The binder covers a patch of its target where helices and strands meet a loop, with exposed hydrophobic side chains set among charged ones. The target is a CRISPR-associated protein (Cas_Cas02710) from an unclassified Pelotomaculum, possibly just one domain of it, and the binder is an 88-residue minibinder.

Target sequence: MNNDQIAQKSVTLLSPLGLSPGLLYSALMTIKPQRLVLLTSAEGEHSLAEIIRRADYRGPVEVVRVDDPFNCFNQAGQKVDEVLDLIGRGPCVVNITGGTTALQFIIQRAGSALENRGVQVHYAALIDRRDVQAQKDDPWVVGELVRVM

Starting binder: QLTEKQIIRELVNSSYLEYNEGNKEALEILKKLLKKYSEYYSTLGYYIMFYAAFDGDKELFDFLKKQFPEQYKKFVEIVKEEYKKEKQ

Computed backbone of the complex, before any changes:
Amino acid sequence: MNNDQIAQKSVTLLSPLGLSPGLLYSALMTIKPQRLVLLTSAEGEHSLAEIIRRADYRGPVEVVRVDDPFNCFNQAGQKVDEVLDLIGRGPCVVNITGGTTALQFIIQRAGSALENRGVQVHYAALIDRRDVQAQKDDPWVVGELVRVM
Amino acid sequence: QLTEKQIIRELVNSSYLEYNEGNKEALEILKKLLKKYSEYYSTLGYYIMFYAAFDGDKELFDFLKKQFPEQYKKFVEIVKEEYKKEKQ
């Protein structure tokens, strides 16, 4: 998805935030959403302030928090409901990269639930081709945006 | 078919976006909404604190500090941690 093609005031980015900040940074830099809804843990949220500062993101931020990002499958229904409550009906880009398996399980179920509600949903992947250590050493490198659907 | 909570959230977000785009009259609307609904929307005030602090927007920052004291404590903790990182 191209930012020029979705330059609307109400575009919401739905994304996980794990301990690797670079994928959310890349999503903010390439998608330039007007609103941000995140699924993360307390520990994952620690990097958020730096991410939004580096991306010069100034829009609203909503955080849906899980207790254990590695094992929050039992919270999935509640967290999907919380995400749907926050996003409303505007168009949404769902970042299907980053976070843990459990966070992605919830994120993608939320995407499906939004589609069932009639929300215009686009799925995006953010690709950083550098190895894991390089990404940890310098997360502030803009990756490649791939529109999946 | 939006719930009352969803409508209020949209009003808060729209008011903030209008203010952020230069409509200074939207600030009073935003303040009223956040004051009336602070128990349900406190997380929004937290991140707007960072924006207000970075922009030097004292009026908005002082309102948010008073309205969201627990989020202000978190803001202070994060600012302290960022300062320590820069010193290292």
């Amino acid at each position: 998805m191209n930012n020029d093609q979705i330059a609307q005031k109400s575009v919401t980015l739905l994304s996980p935030l794990g301990l690797s900040p670079g994928l959310l940074y890349s999503a903010l830099m390439t998608i330039k959403p007007q609103r941000l809804v995140l699924l993360t843990s307390a520990e994952g949220e620690h990097s958020l302030a730096e991410i939004i500062r580096r991306a010069d993101y100034r829009g609203p931020v909503e955080v849906v928090r899980v207790d254990d990002p590695f094992n929050c499958f039992n919270q999935a229904g509640q967290k999907v409901d919380e995400v749907l409550d926050l996003i409303g009906r505007g168009p949404c880009v769902v970042n299907i990269t980053g976070g843990t398996t459990a966070l992605q399980f919830i994120i993608q179920r939320a995407g499906s639930a939004l589609e069932n509600r009639g929300v215009q949903v686009h799925y995006a992947a953010l690709i950083d081709r550098r190895d894991v250590q390089a990404q940890k050493d310098d997360p502030w490198v803009v990756g490649e945006l791939v529109r999946v659907m | 078919q939006l719930t009352e909570k969803q409508i209020i959230r949209e009003l808060v977000n729209s008011s903030y976006l209008e203010y952020n785009e230069g409509n200074k009259e939207a600030l009073e609307i935003l303040k009223k909404l956040l004051k009336k609904y602070s128990e349900y929307y406190s997380t929004l005030g937290y991140y707007i604190m960072f924006y207000a602090a970075f922009d030097g927007d004292k009026e908005l920052f002082d309102f948010l500090k008073k309205q969201f004291p627990e989020q202000y404590k978190k803001f202070v903790e994060i600012v302290k941690e960022e300062y320590k990182k820069e010193k290292q």

Nothing here was measured: all structures and effects on binding are computed. Every edit is to the binder, and each variant is built on and compared with the running best, initially the starting design.

## Asparagine at 47

Before Y47N goes on the order sheet, does it hurt binding? No, it is predicted to be essentially neutral, and the starting design stays. In binder helix 3, Tyr47 hydrogen-bonds to the target's Glu45 and lies against Leu48, Ile52 and Val61. The smaller asparagine keeps only Val61 but finds the backbone of the target's Gly59. That hydrogen bond, with new ones from the binder's Gln6 and Thr43, may offset the loss.

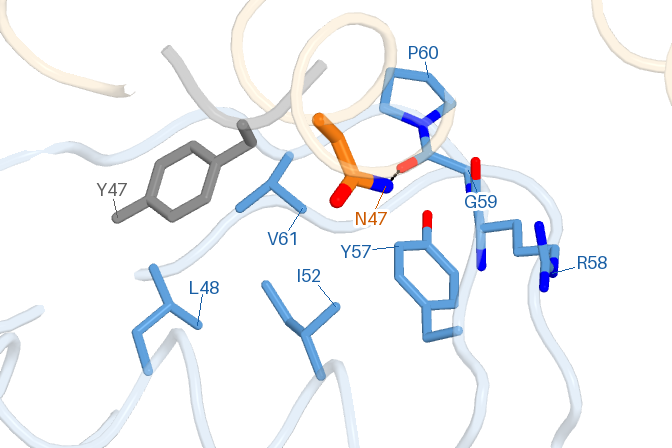
Y47N near the target's Ile52, Gly59 and Val61, with the old side chain in gray, the new one in orange and target residues in blue. The close-ups each come from a single predicted structure, whose polar contacts are dashed; the description keeps to bonds found in a majority of the models.

## Tryptophan at 55

Would D55W hurt how the binder sticks? The model suggests no real effect, so it is not kept. Asp55, in helix 3, forms a salt bridge with the target's Arg58, whereas tryptophan rests against that arginine. Aromatic rings pair well with arginine, so one useful contact plausibly replaces another.

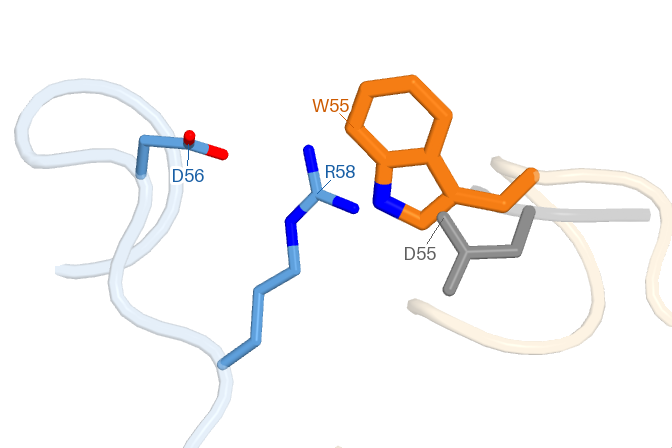
D55W beside the target's Asp56 and Arg58.

## Glutamate at 51

What does Y51E do to binding? Predicted binding becomes far weaker, and the edit is dropped. Tyr51 in helix 3 nestles against the target's Ile52, Tyr57, Arg58 and Gly59 and hydrogen-bonds to the Gly59 backbone. With glutamate, the binder cannot be placed reliably. Losing the ring and putting a charge beside a hydrophobic residue are likely causes.

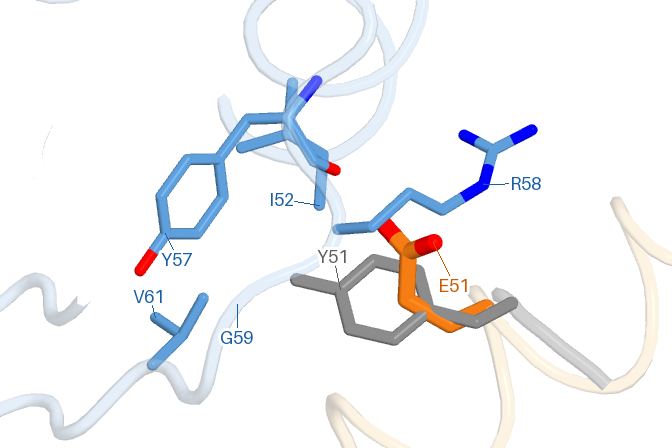
Y51E laid onto the earlier design's pose, near the target's Ile52, Tyr57, Arg58 and Gly59.

## Positions 13, 47 and 51

Before ordering N13Q, Y47F and Y51L together, should we expect binding to suffer? Yes, severely, and the predicted pose is too uncertain to read. The edits lengthen Asn13, which touches the target's Pro60 from helix 1, and remove the hydrogen-bonding hydroxyls of both binder tyrosines. Those losses are plausible causes, though the blame cannot be divided. All are discarded.

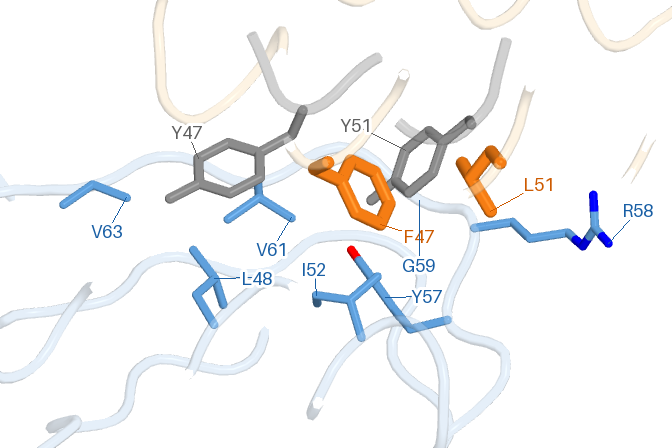
Y47F and Y51L among the target's Leu48, Ile52, Gly59 and Val61.

## Aspartate at 14

Would S14D loosen the binder's hold? No, it should help a great deal, and this variant becomes the running best. Ser14 in helix 1 only grazes the target's Arg35, while aspartate forms a salt bridge with it. That charge pairing probably explains the gain, even though the binder's Arg9 loses its bridge to the target's Asp85.

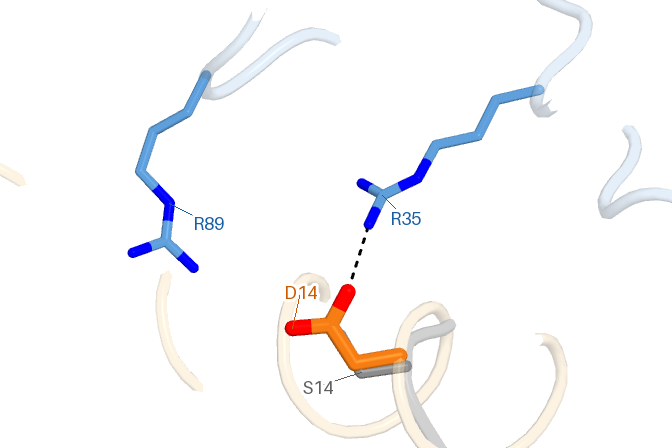
S14D with the target's Arg35 and Arg89.

## Aspartate at 13

How does N13D affect binding? It becomes far weaker in the model, so Asn13 stays. Both side chains touch the target's Arg35 and Pro60, and aspartate adds a salt bridge to Arg35. However, the binder's Glu10 loses its own bridge to that arginine. Another acid beside Glu10 and Asp14 may overcrowd the spot with negative charge.

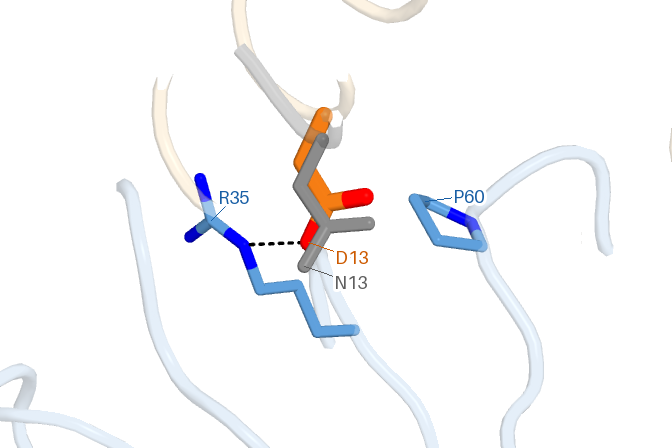
N13D next to the target's Arg35 and Pro60.

## Positions 13 and 41

If N13Y and Y41F go on the order sheet, does binding suffer? No, it is predicted to improve, and the pair joins the running best. Tyr13 keeps asparagine's contacts with the target's Arg35 and Pro60 and reaches Glu62, hydrogen-bonding to it. In a binder loop, Tyr41 only brushes Glu62, and Phe41 makes no lasting contact. The longer reach of Tyr13 may help, but neither edit is tested alone, and the binder's Asp14 loses its Arg35 bridge.

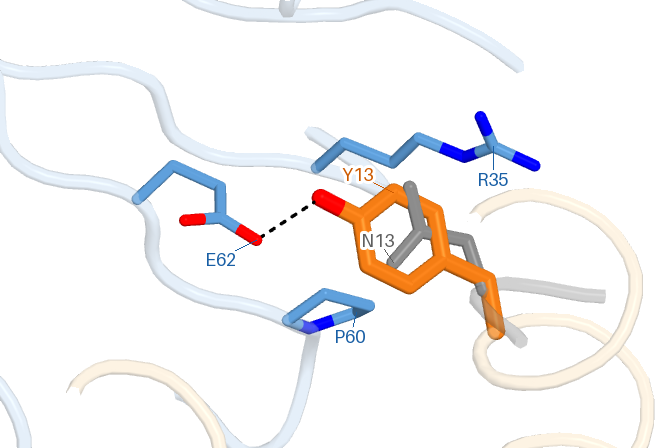
N13Y with the target's Arg35, Pro60 and Glu62.

## Positions 6 and 43

Would Q6Y and T43W hurt how the binder sticks? Yes, they are predicted to hurt badly, and neither is kept. In helix 1, Gln6 hydrogen-bonds to the backbone of the target's Asp85; tyrosine leans on Gly88 instead. The loop residue Thr43 touches the target's Glu62 and Val63 and hydrogen-bonds to Arg65; tryptophan lies against Glu45 and Arg65. Both trade a hydrogen bond for bulk, and either could be responsible.

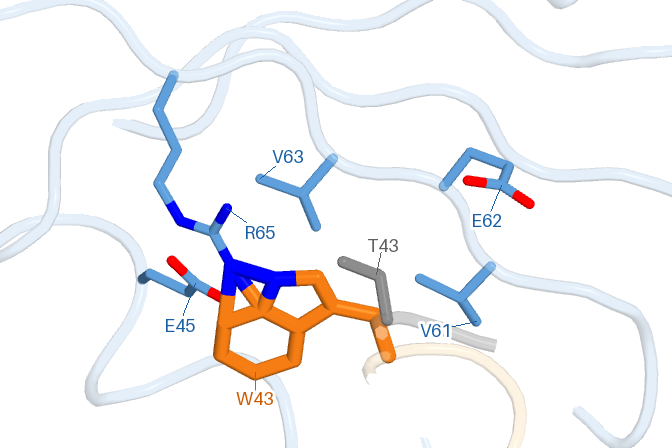
T43W near the target's Glu45, Glu62, Val63 and Arg65.

## Positions 9 and 54

What consequence do R9Y and F54Y have for binding? Next to none is predicted, and the running best stands. Tyr9 touches the target's Asp85 and Leu86 but lacks Arg9's salt bridge and backbone hydrogen bond to Asp85. The binder's Lys5 picks up a bridge to Asp85, perhaps compensating. In helix 3, Tyr54 keeps phenylalanine's contact with the target's Arg53 but not with Arg58.

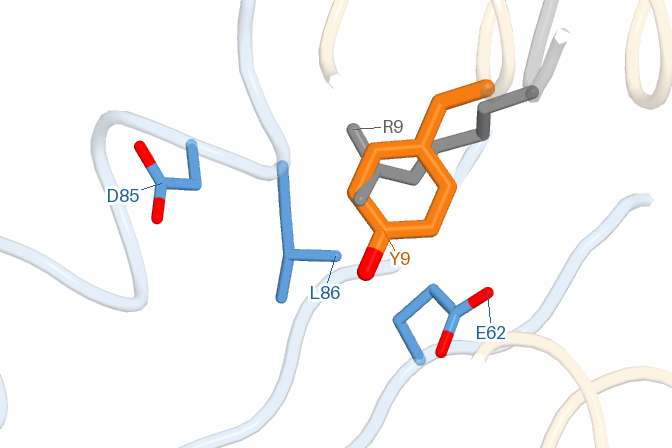
R9Y beside the target's Glu62, Asp85 and Leu86.

## Positions 47 and 81

Before Y47L and E81K are ordered, do they hurt binding? Yes, predicted binding falls sharply, no dependable pose emerges, and both are dropped. Leucine lacks the ring and the hydroxyl with which Tyr47 meets the target's Glu45 and its hydrophobic neighbours. Lysine reverses the charge of Glu81 in helix 5, which hydrogen-bonds to the target's His46. This variant alone cannot separate their effects.

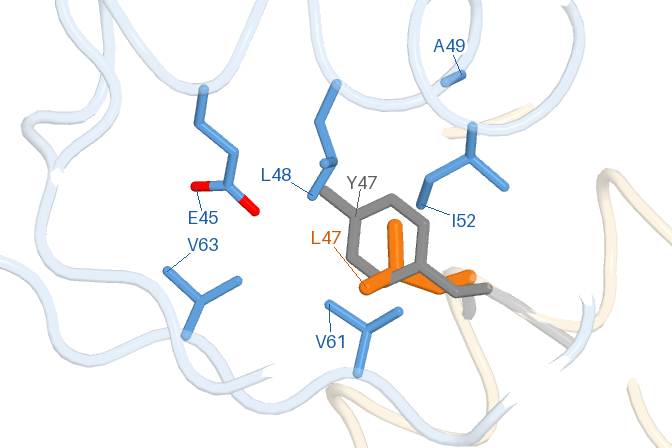
Y47L among the target's Glu45, Leu48, Ile52 and Val61.

## Threonine at 78

Would I78T weaken the binder's grip? The prediction shows little difference, and it is not adopted. Ile78 in helix 5 touches the target's His46, while the smaller, polar threonine has no steady partner. That contact seems dispensable, although the returning bridge from the binder's Asp14 to the target's Arg35 could mask a cost.

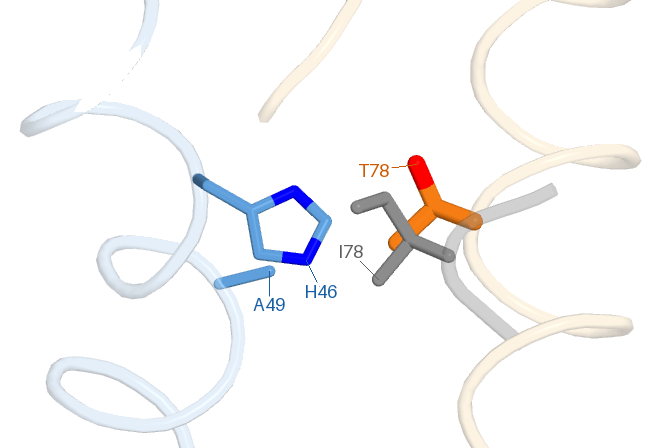
I78T near the target's His46 and Ala49.

## Positions 13 and 81

What do Y13N and E81K do to binding? Computed binding is about unchanged, so the running best stays. Asn13 keeps the target's Arg35 and Pro60 but gives up Glu62, and Lys81 loses the hydrogen bond to His46. Meanwhile the binder's Asp14 regains Arg35, and Arg9 switches from Asp85 to Glu62. Tyr13 thus looks replaceable, and Y47L becomes the likelier cause of the earlier drop with E81K.

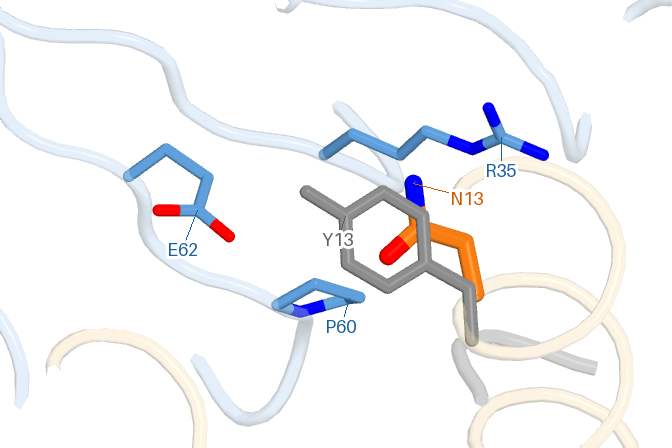
Y13N with the target's Arg35, Pro60 and Glu62.

## Positions 13 and 55

Before we order Y13D and D55Y, is binding expected to suffer? Yes, heavily, and both are rejected. Asp13 bridges to the target's Arg35 but loses tyrosine's contact with Glu62. Tyr55 replaces the salt bridge to the target's Arg58 with packing and hydrogen-bonds to Asp56. Since tryptophan is tolerated at 55 and aspartate alone is harmful at 13, suspicion falls on Asp13.

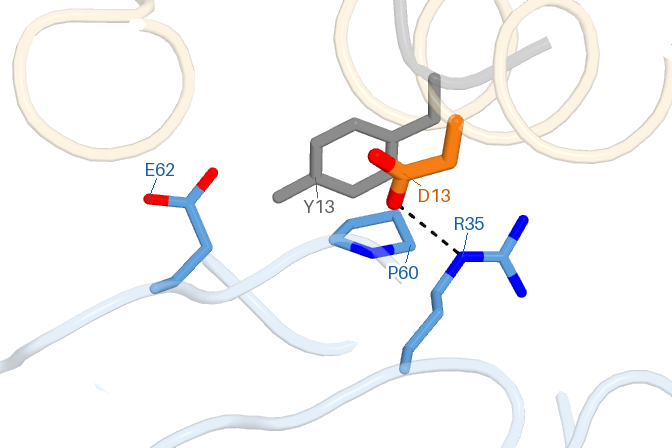
Y13D beside the target's Arg35, Pro60 and Glu62.

## Positions 47, 50 and 76

Would Y47F, F50M and V76Y hurt how the binder sticks? Yes, they are predicted to hurt, and the set is not kept. Phe47 still touches the target's Leu48, Ile52 and Val61 but loses Glu45. In helix 3, Met50 meets the target's Ile52, whereas Phe50 meets Ala49. Position 76 in helix 5 has no steady target contact with either side chain. The missing Glu45 hydrogen bond is one possible cause.

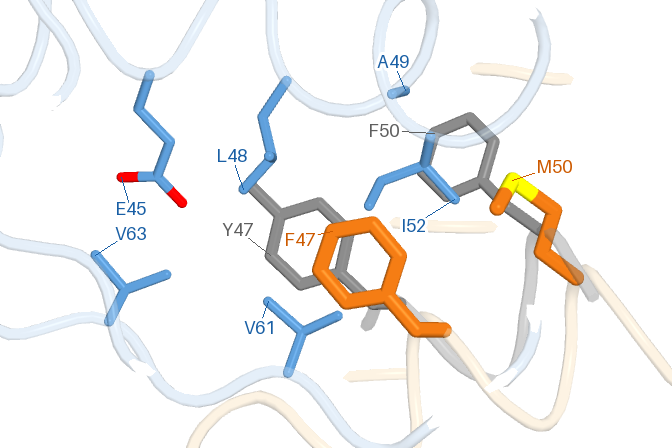
Y47F and F50M near the target's Glu45, Leu48, Ala49 and Ile52.

## Positions 13, 20 and 55

What follows for binding from Y13M, N20Y and D55E? It is predicted to weaken, so none is carried forward. Met13 keeps tyrosine's packing against the target's Arg35, Pro60 and Glu62, without the hydrogen bond. In helix 1, Tyr20 rests on the target's Arg58, which Asn20 only skims, and Glu55 preserves the salt bridge there. Elsewhere, links to the target's Asp85 and Ile52 are lost. The contacts single out no one edit.

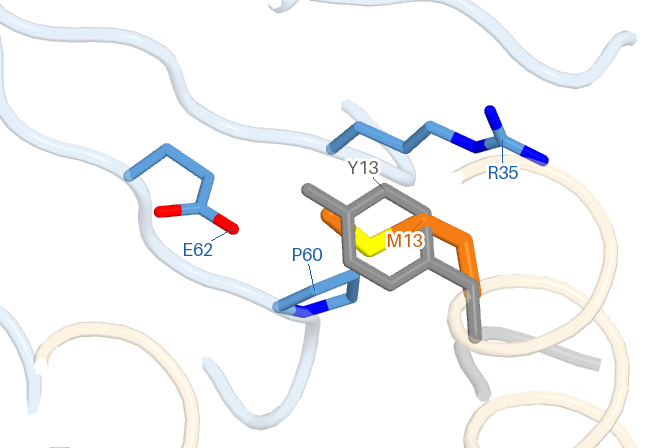
Y13M with the target's Arg35, Pro60 and Glu62.

## Positions 50, 76 and 78

Before F50M, V76Y and I78V go on the order sheet, do they hurt binding? No, together they are predicted to help, giving a new running best. Flexible Met50 touches the target's Ile52 as well as Ala49, extending the hydrophobic contact of Phe50. Tyr76 has no steady target partner, and Val78 gives up isoleucine's contact with His46. The binder's Asp14 also regains the target's Arg35. Met50 may contribute, but the credit belongs to the set.

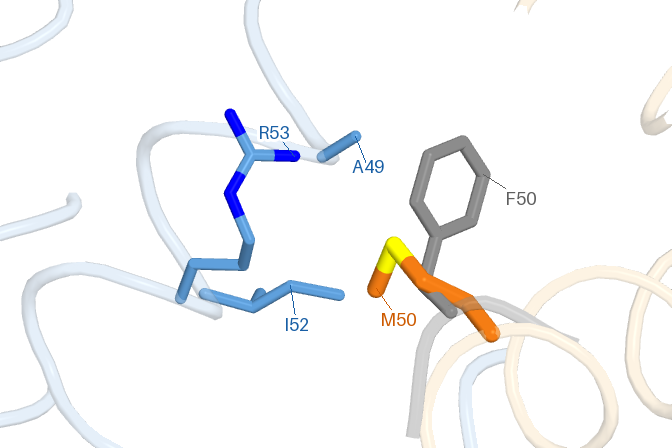
F50M with the target's Ala49, Ile52 and Arg53.

## Phenylalanine at 47

Would Y47F alone hurt the binder's hold? Yes, predicted binding weakens, and Tyr47 stays. The ring still touches the target's Leu48, Ile52 and Val61, but the hydrogen bond to Glu45 disappears, as does the contact between the binder's Met50 and the target's Ala49. With asparagine tolerated here, and every phenylalanine or leucine variant faring worse, the position appears to need a hydrogen-bonding group.

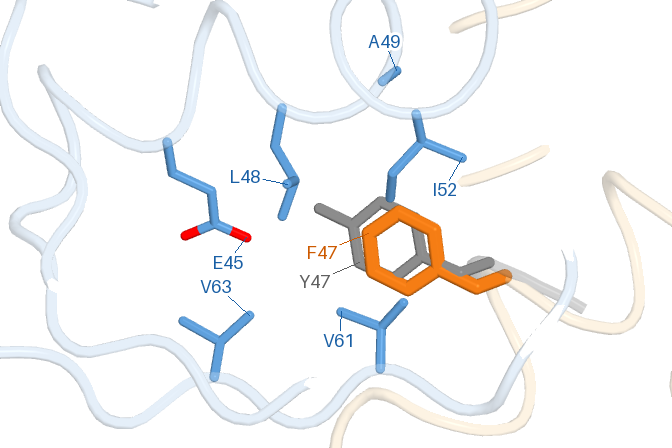
Y47F among the target's Glu45, Leu48, Ile52 and Val61.

## What this target wants

The best design overall carries N13Y, S14D, Y41F, F50M, V76Y and I78V. It is predicted to bind far better than the starting design, with a confidently modelled interface.

Final binder: QLTEKQIIRELVYDSYLEYNEGNKEALEILKKLLKKYSEYFSTLGYYIMMYAAFDGDKELFDFLKKQFPEQYKKFYEVVKEEYKKEKQ

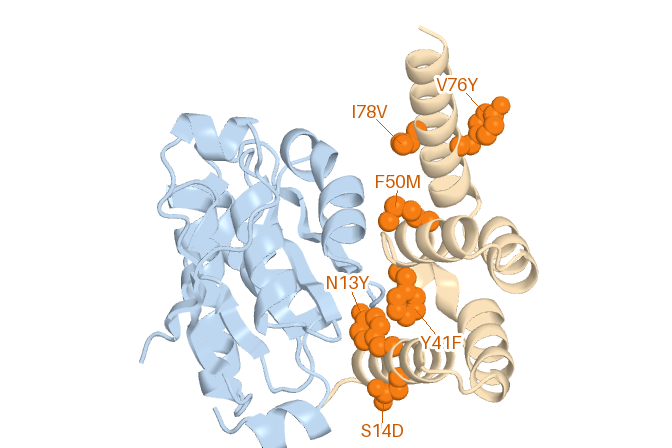
The whole final complex, with the target in pale blue, the binder in pale orange and side chains that differ from the start as orange spheres.

Along binder helix 1, the predictions favor acids at 10 and 14, facing the target's Arg35 and Arg89; Asp14 is the only edit with a predicted gain on its own. Position 13, over the target's Pro60, suits neutral tyrosine or asparagine. The binder's Gln6 and Arg9 engage the target around Asp85, and Thr43 hydrogen-bonds along the strand from Val61 to Val63.

In helix 3, the predictions favor Tyr51 against the target's Ile52 and Gly59 backbone, and a hydrogen-bonding side chain at 47, where tyrosine reaches the target's Glu45 while covering Leu48, Ile52 and Val61. Methionine fits at 50, over the target's Ala49 and Ile52. Position 55 accepts aspartate or tryptophan beside the target's Arg58, and the helix 5 contacts with His46 seem optional.

The predictions argue against aspartate at 13, glutamate at 51, purely hydrophobic side chains at 47, and bulky aromatics at 6 and 43 together. A new salt bridge is no guarantee of better predicted binding, so check what it displaces.